The target is glutamyl-tRNA amidotransferase from Burkholderia ubonensis.

Target sequence: MTTLIERIRQDALAARKARETEKGTFLITLLAEAAKVGKDDGNRESTDAEVTAVIKKFIKNTDETLRALGDKAPESRARLEAELAILQAYLPRQATEDEVRASVARYVAELLERNPKQMGVVMGKLNAEFDGNFDKGLASKLVKEALAG

Starting nanobody, numbered sequentially along the chain: QVQLQESGGGLVAAGGSLRLSCAASGNISRFGSVGWYRQAPGKERELVASIIGRNITFYADSVKGRFTISRDNAKNTVYLAMASLKPEDTAVYYCAAKELSLSGSGGRLGVKYTYWGQGTQVTVSS

Structure prediction before any mutation:
Amino acid sequence: MTTLIERIRQDALAARKARETEKGTFLITLLAEAAKVGKDDGNRESTDAEVTAVIKKFIKNTDETLRALGDKAPESRARLEAELAILQAYLPRQATEDEVRASVARYVAELLERNPKQMGVVMGKLNAEFDGNFDKGLASKLVKEALAG
Amino acid sequence: QVQLQESGGGLVAAGGSLRLSCAASGNISRFGSVGWYRQAPGKERELVASIIGRNITFYADSVKGRFTISRDNAKNTVYLAMASLKPEDTAVYYCAAKELSLSGSGGRLGVKYTYWGQGTQVTVSS
């Protein structure tokens, strides 16, 4: 069974061998940050959970850069879009829209009262069920709609 | 061979809502970026919202908080829910799907090809 960090390492090497220079450089940077977590904590290998957290941080930072660019610098924007796609390939399966809708409906139906203060309760239940792997914007909208009605 | 077809446009009063749909003839999940662009008369086409990869969303500042992009991979459809519409939102809205390049000459990352729909008119009256 191959760990997530070993998969990233193998992909970085493969990209270098294939002369995919930008992909290789990007993955080497990701690998360095992912490896640092375990190294800084007792000189051990980083766990899949720790590597996942680093990947999510990279996604967040890249998304912020993309938002600052807007429609400017189309080549830079295109590269960032490709980097985001690469990063997401390493993440666990994300809950589908249908799964999120079904869970929102269930959790709201379980509430004794429907009021906006229950937003955090329902979002907390969703997070626990999906381990954070769901579209939070969609979920927030669905929960607001369900609590209002 | 992918074809995109937009629907759901029309005339709506300011403050109103519309939901645009973009149906793809092929597997939309294979595209690294799918999204909506718009072009008002006399202006350049601008990005409105996109989904990058599985679930990373981007919104132009002018629509943030009012528009929501989503997709249903099983139905090969991308949606744009538009709320609190303003006359400034009047434009032809285009669906786009981007095939990403993760290899190629010079080892560059980017967009290999972009597929466009025909567009759907949205008109917001004051």

All structures here are computed, and every verdict on binding is a prediction drawn from them, not a measurement.

Problem: Binder K98, in CDR3, forms a salt bridge with target E81 near target R77. What does K to R at position 98 do?

Solution: The mutant ranks lower, so the start remains the incumbent, the best design so far. No reliable bound structure emerges, so contacts cannot explain the loss.

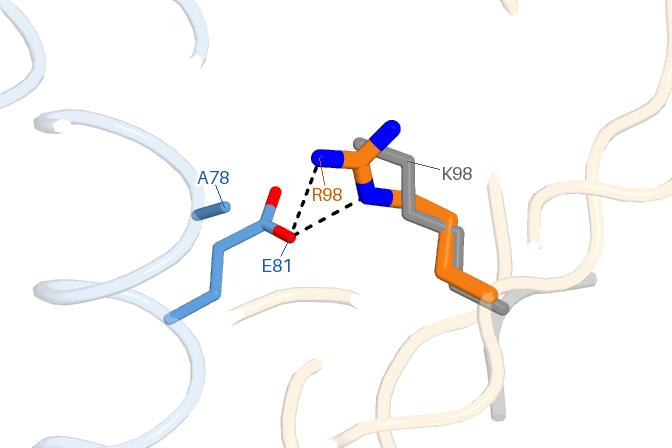
K to R at position 98, with the old side chain gray, the new one orange, and target A78 and E81 blue. Dashes in these pictures mark polar contacts in a single prediction; a bond that most other predictions lack is treated as absent in the text.

Problem: G110 in CDR3 just brushes target A78, R79 and A82. How does G to V at position 110 fare?

Solution: It is predicted to impair binding. The mutant cannot be placed with confidence, so any reason is tentative, but the loop may need glycine's small size or backbone freedom.

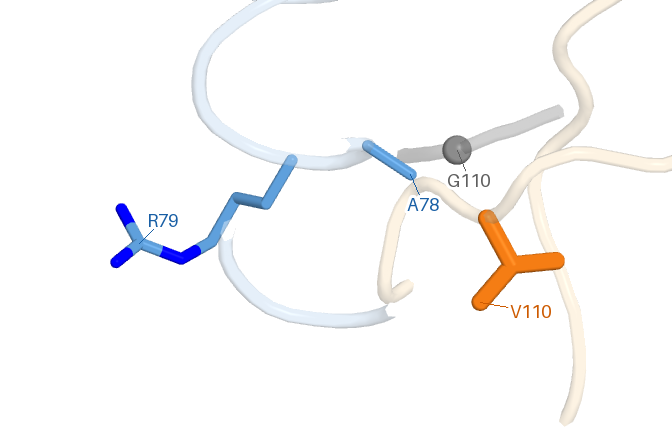
G to V at position 110, beside target A78 and R79.

Problem: F58 in CDR2 rests against target L66 and R67. What follows from F to H at position 58?

Solution: The mutant is a better predicted binder and becomes the incumbent. H58 keeps those contacts and hydrogen-bonds to target D63, suggesting that a compact polar ring suits this partly charged patch. The binder's T57 backbone also gains a hydrogen bond to target R67, while its L47, N55 and I56 each give up an interaction.

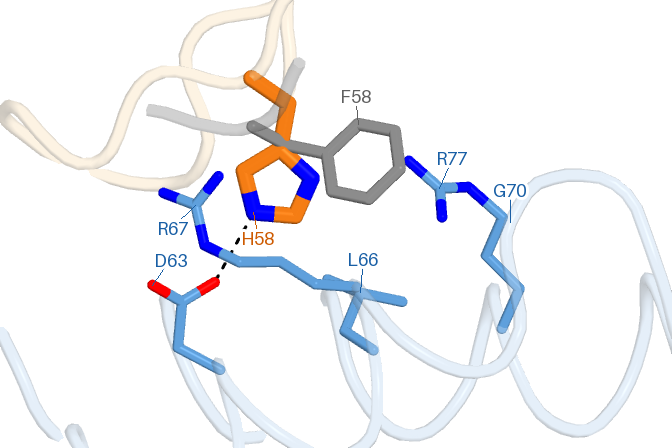
F to H at position 58, among target D63, L66, R67, G70 and R77.

Problem: I56 in CDR2 lies against target L84 and Q88. What is the effect of I to S at position 56?

Solution: Predicted affinity is lower. S56 still meets L84 and hydrogen-bonds to Q88, as does the binder's N55 side chain, but the backbones of binder I52 and N55 lose their bonds to Q88. The new polar contacts probably cannot repay that loss and the reduced hydrophobic cover.

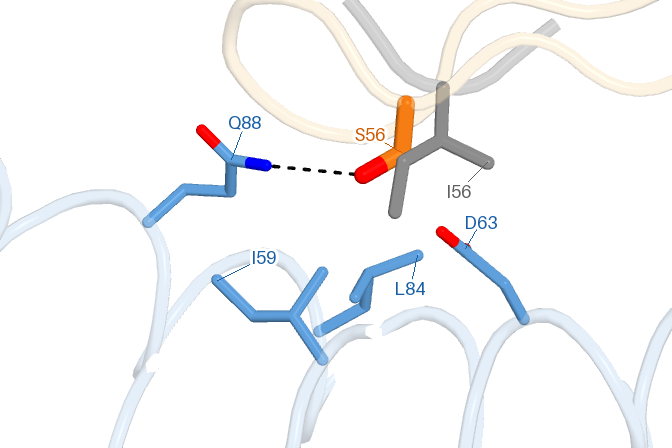
I to S at position 56, with target I59, D63, L84 and Q88.

Problem: I52 in CDR2 contacts target E81 and L84, and its backbone hydrogen-bonds to target Q88. How does I to T at position 52 compare?

Solution: This is a predicted loss. T52 only grazes E81, and binder R54 trades its hydrogen bonds with target Q88 and L91 for contact with target I59 and a salt bridge to D63. Isoleucine's nonpolar bulk may help seat the loop.

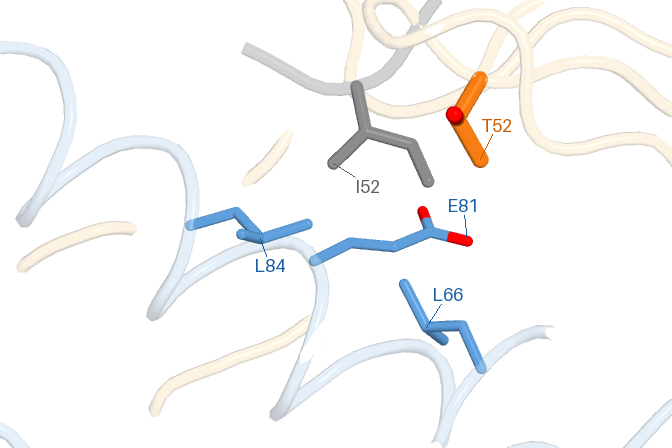
I to T at position 52, near target L66, E81 and L84.

Problem: L102 in CDR3 leans on target I86. What happens with L to I at position 102?

Solution: Predicted binding is about the same, and the incumbent stays. I102 meets target E20 and K23 in place of I86, while binder S103 loses touch with E20. The exchange appears roughly even.

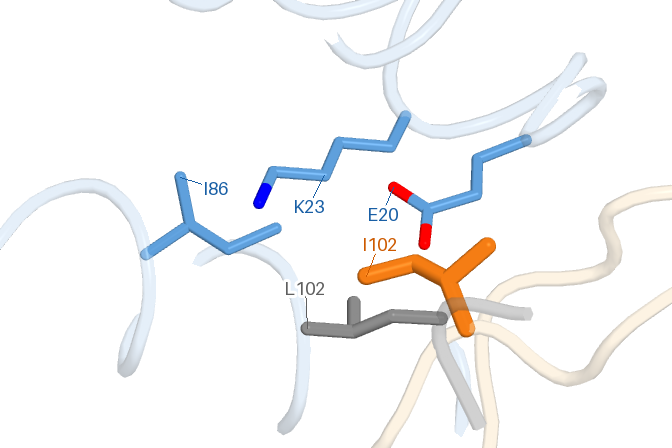
L to I at position 102, with target E20, K23 and I86.

Problem: L100 in CDR3 sits against target A82. What comes of L to I at position 100?

Solution: The mutant ranks about level and is not kept. I100 also contacts A82, so either hydrophobic shape seems to serve.

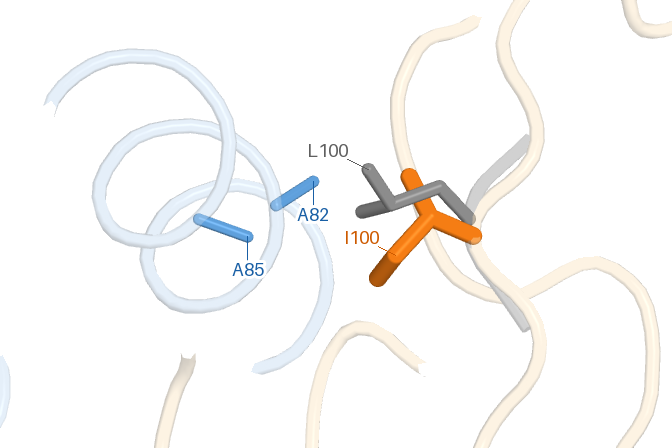
L to I at position 100, beside target A82 and A85.

Problem: S33 in CDR1 makes only glancing contact with target E81. How does S to G at position 33 fare?

Solution: Predicted affinity is essentially unchanged, and serine stays. G33 has no persistent target contact, and binder S103 slips off target E20. The serine side chain probably contributes little.

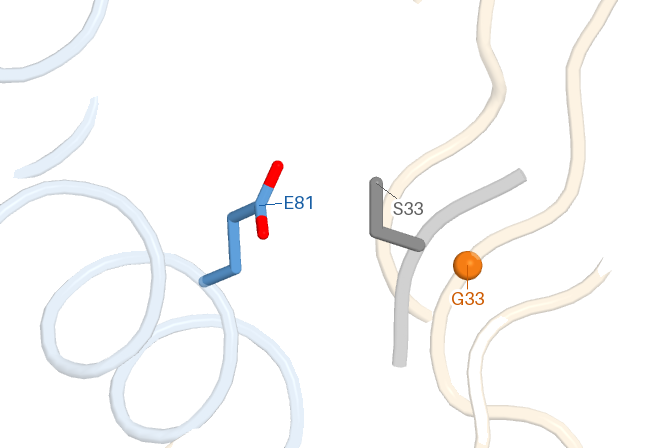
S to G at position 33, near target E81.

Problem: Binder H58 hydrogen-bonds to target D63 and lies against target L66 and R67. What does H to R at position 58 do?

Solution: The mutant is a far poorer predicted binder. There is no dependable model of its contacts. Arginine could in principle pair with D63, but its length and positive charge may be unwelcome beside R67.

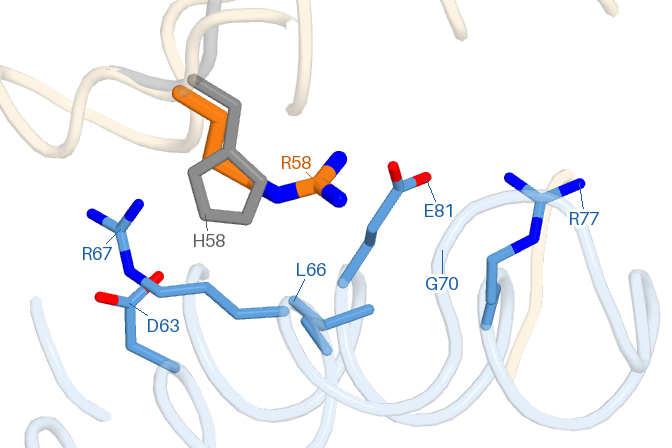
H to R at position 58, among target D63, L66, R67, G70, R77 and E81.

Problem: Binder S33 lies at the edge of contact with target E81. What follows from S to K at position 33?

Solution: The edit is predicted to impair binding. K33 forms a salt bridge with E81 but also approaches the positive target R77, and the backbones of binder I52 and N55 lose their hydrogen bonds to target Q88. Repulsion and a disturbed CDR2 plausibly outweigh the new pairing.

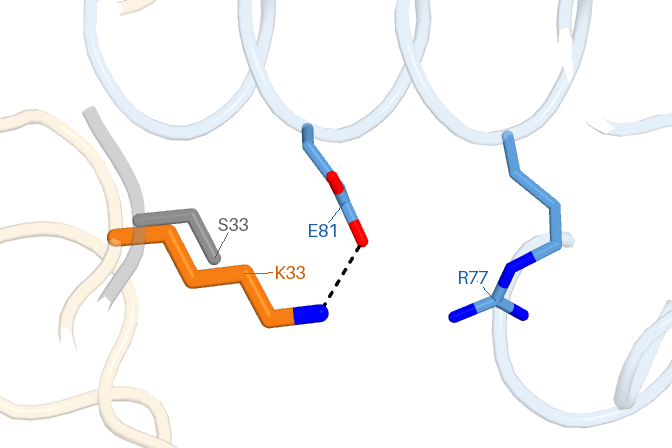
S to K at position 33, with target R77 and E81.

Problem: Binder L102 contacts target I86. What is the effect of L to F at position 102?

Solution: Predicted affinity is higher, and F102 joins H58 in the incumbent. The ring keeps I86 and also reaches target E20 and K23, although binder S103 loses its E20 contact. Phenylalanine seems large enough to span a surface that leucine and isoleucine each cover only in part.

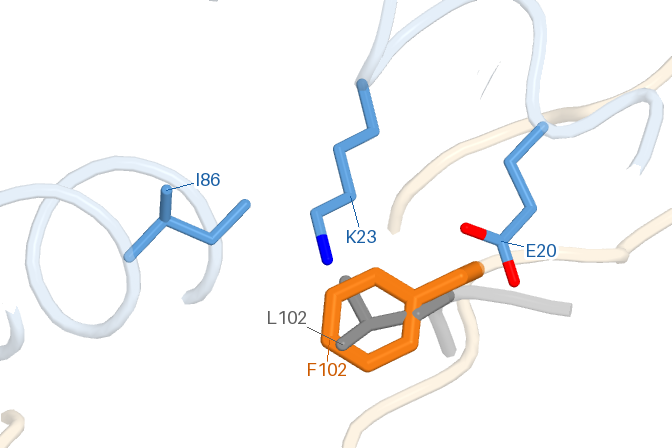
L to F at position 102, with target E20, K23 and I86.

Problem: Binder G110 skims target A78, R79 and A82. How does G to I at position 110 compare?

Solution: The mutant ranks lower. I110 finds no lasting contact, and its neighbour L109 loses touch with target I86. Together with the valine result, this suggests that a branched side chain here distorts the loop.

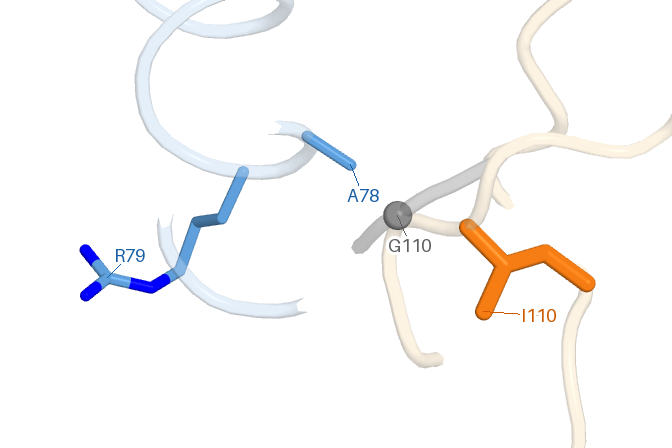
G to I at position 110, beside target A78 and R79.

Problem: L109 in CDR3 nestles among target E22, R79, A82 and I86, with a backbone hydrogen bond to E22. What happens with L to W at position 109?

Solution: The result is a poorer predicted binder. W109 keeps all these interactions and also touches target K23, F26 and E83, so the contacts alone do not explain the loss. The large ring may crowd a site that leucine already fills.

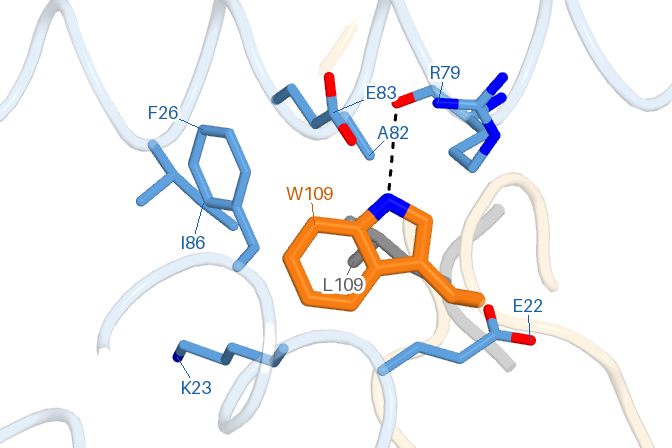
L to W at position 109, among target E22, K23, F26, R79, A82, E83 and I86.

Problem: N55 in CDR2 hydrogen-bonds through its backbone to target Q88. What comes of N to W at position 55?

Solution: This is a large predicted gain, and W55 enters the incumbent alongside H58 and F102. It keeps the backbone bond and spreads over target Q88, L91, R93 and Q94. Binder R54 now meets R93 too, and binder Y59 touches and hydrogen-bonds to target D98. The broad indole probably anchors CDR2 by covering this target loop.

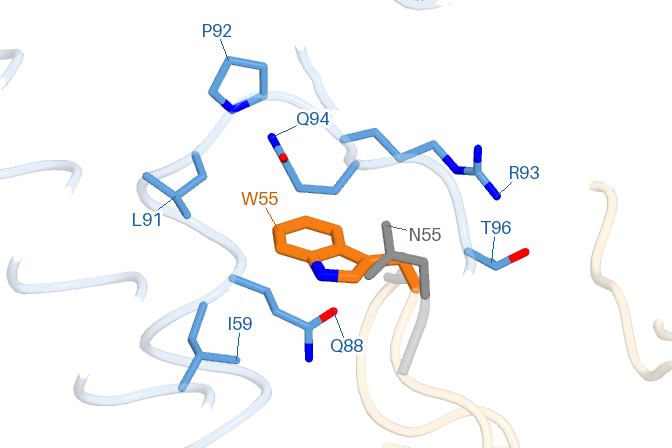
N to W at position 55, with target I59, Q88, L91, P92, R93, Q94 and T96.

Problem: In the incumbent, L109 touches target E22, K23, R79, A82 and I86, and its backbone bonds to E22. What does L to P at position 109 do?

Solution: Predicted affinity is lower. P109 touches only E22, without the hydrogen bond. Binder G107 loses its backbone pairing with target T21 and E22, and binder F102 shifts from target E20 to A82. Proline has no amide hydrogen and restricts the chain, which likely breaks the alignment of this stretch.

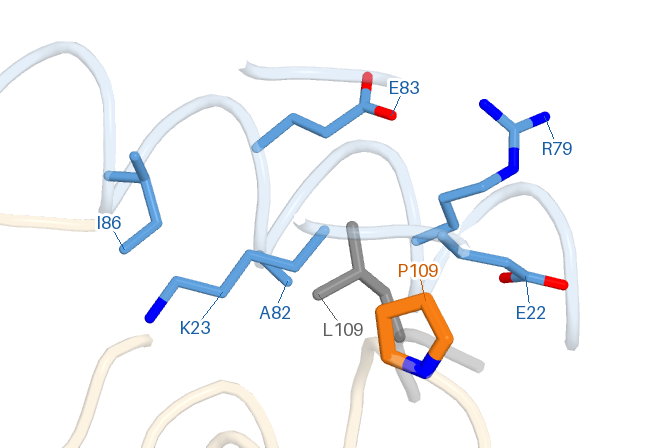
L to P at position 109, among target E22, K23, R79, A82, E83 and I86.

Problem: Binder H58 sits on target L66 and R67 while hydrogen-bonding to target D63. How does H to V at position 58 fare?

Solution: It brings a predicted loss. V58 has no bond to D63 and only faint contact with target L66, R67 and R77, while binder K64 comes near the like-charged R67. Valine appears too short for this patch, and its side chain cannot hydrogen-bond.

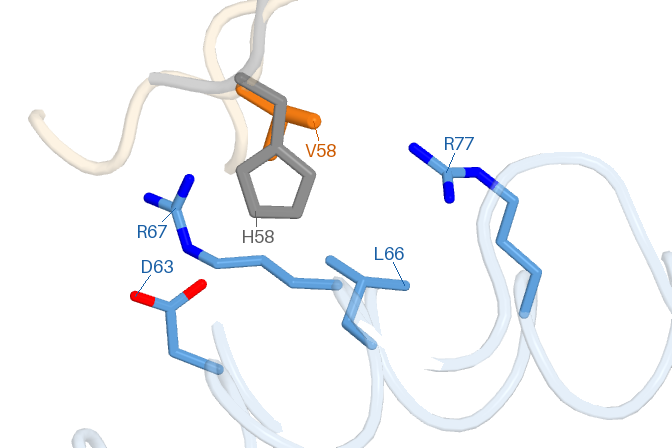
H to V at position 58, near target D63, L66, R67 and R77.

Problem: Binder W55 covers target Q88, L91, R93 and Q94, with a backbone hydrogen bond to Q88. What follows from W to Y at position 55?

Solution: The mutant ranks far lower. Y55 retains the backbone bond, but its ring rests only on Q94, and binder Y59 no longer lies snugly against target D98. Being aromatic is apparently not enough without the breadth of tryptophan's fused rings.

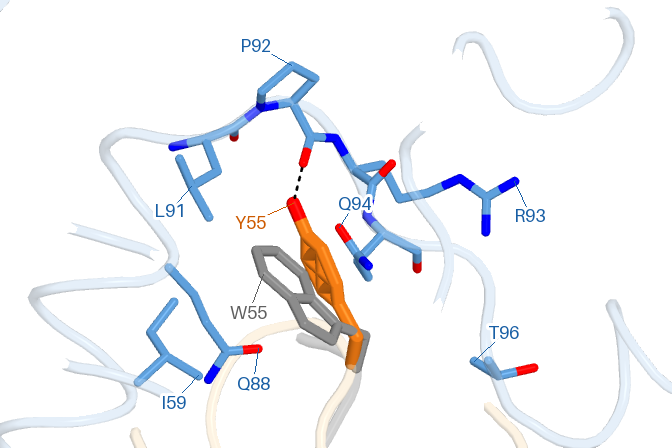
W to Y at position 55, with target I59, Q88, L91, P92, R93, Q94 and T96.

The best design overall carries N to W at position 55, F to H at position 58 and L to F at position 102. It is a far better predicted binder than the start, and its interface is modelled with confidence.

Final sequence: QVQLQESGGGLVAAGGSLRLSCAASGNISRFGSVGWYRQAPGKERELVASIIGRWITHYADSVKGRFTISRDNAKNTVYLAMASLKPEDTAVYYCAAKELSFSGSGGRLGVKYTYWGQGTQVTVSS

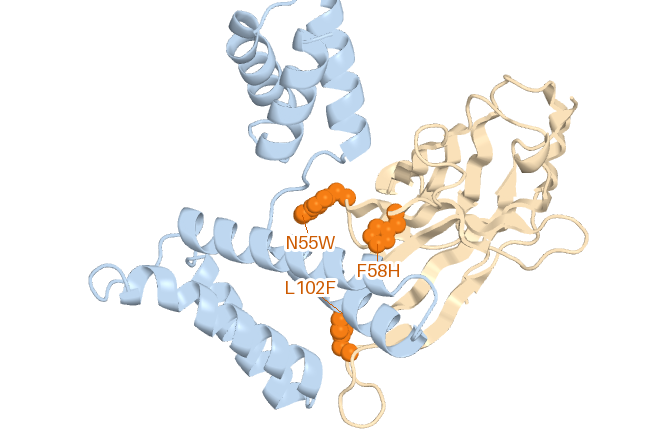
The whole final complex, with the target pale blue, the binder pale orange, and side chains that differ from the start as orange spheres.

The predictions favor a binder that grips this target with CDR2 and CDR3. In CDR2, they most strongly favor tryptophan at 55, covering target Q88 and the loop at L91 to Q94, and histidine at 58, which combines contact with target L66 and R67 with a hydrogen bond to target D63. Isoleucines at 52 and 56 supply hydrophobic bulk against target L84 and seem to support the binder's backbone bonds to Q88.

In CDR3, the predictions favor phenylalanine at 102 to span target E20, K23 and I86, leucine at 109, glycine at 110, and lysine at 98 opposite target E81, with the backbone of binder G107 paired to target T21 and E22. Binder position 100 tolerates leucine or isoleucine, and position 33 in CDR1 serine or glycine.

They disfavor small polar residues at binder positions 52 and 56, tyrosine in place of tryptophan at 55, arginine or valine at 58, lysine at 33, arginine at 98, proline or tryptophan at 109, and branched side chains at 110. An added salt bridge or wider contact does not by itself ensure higher predicted affinity.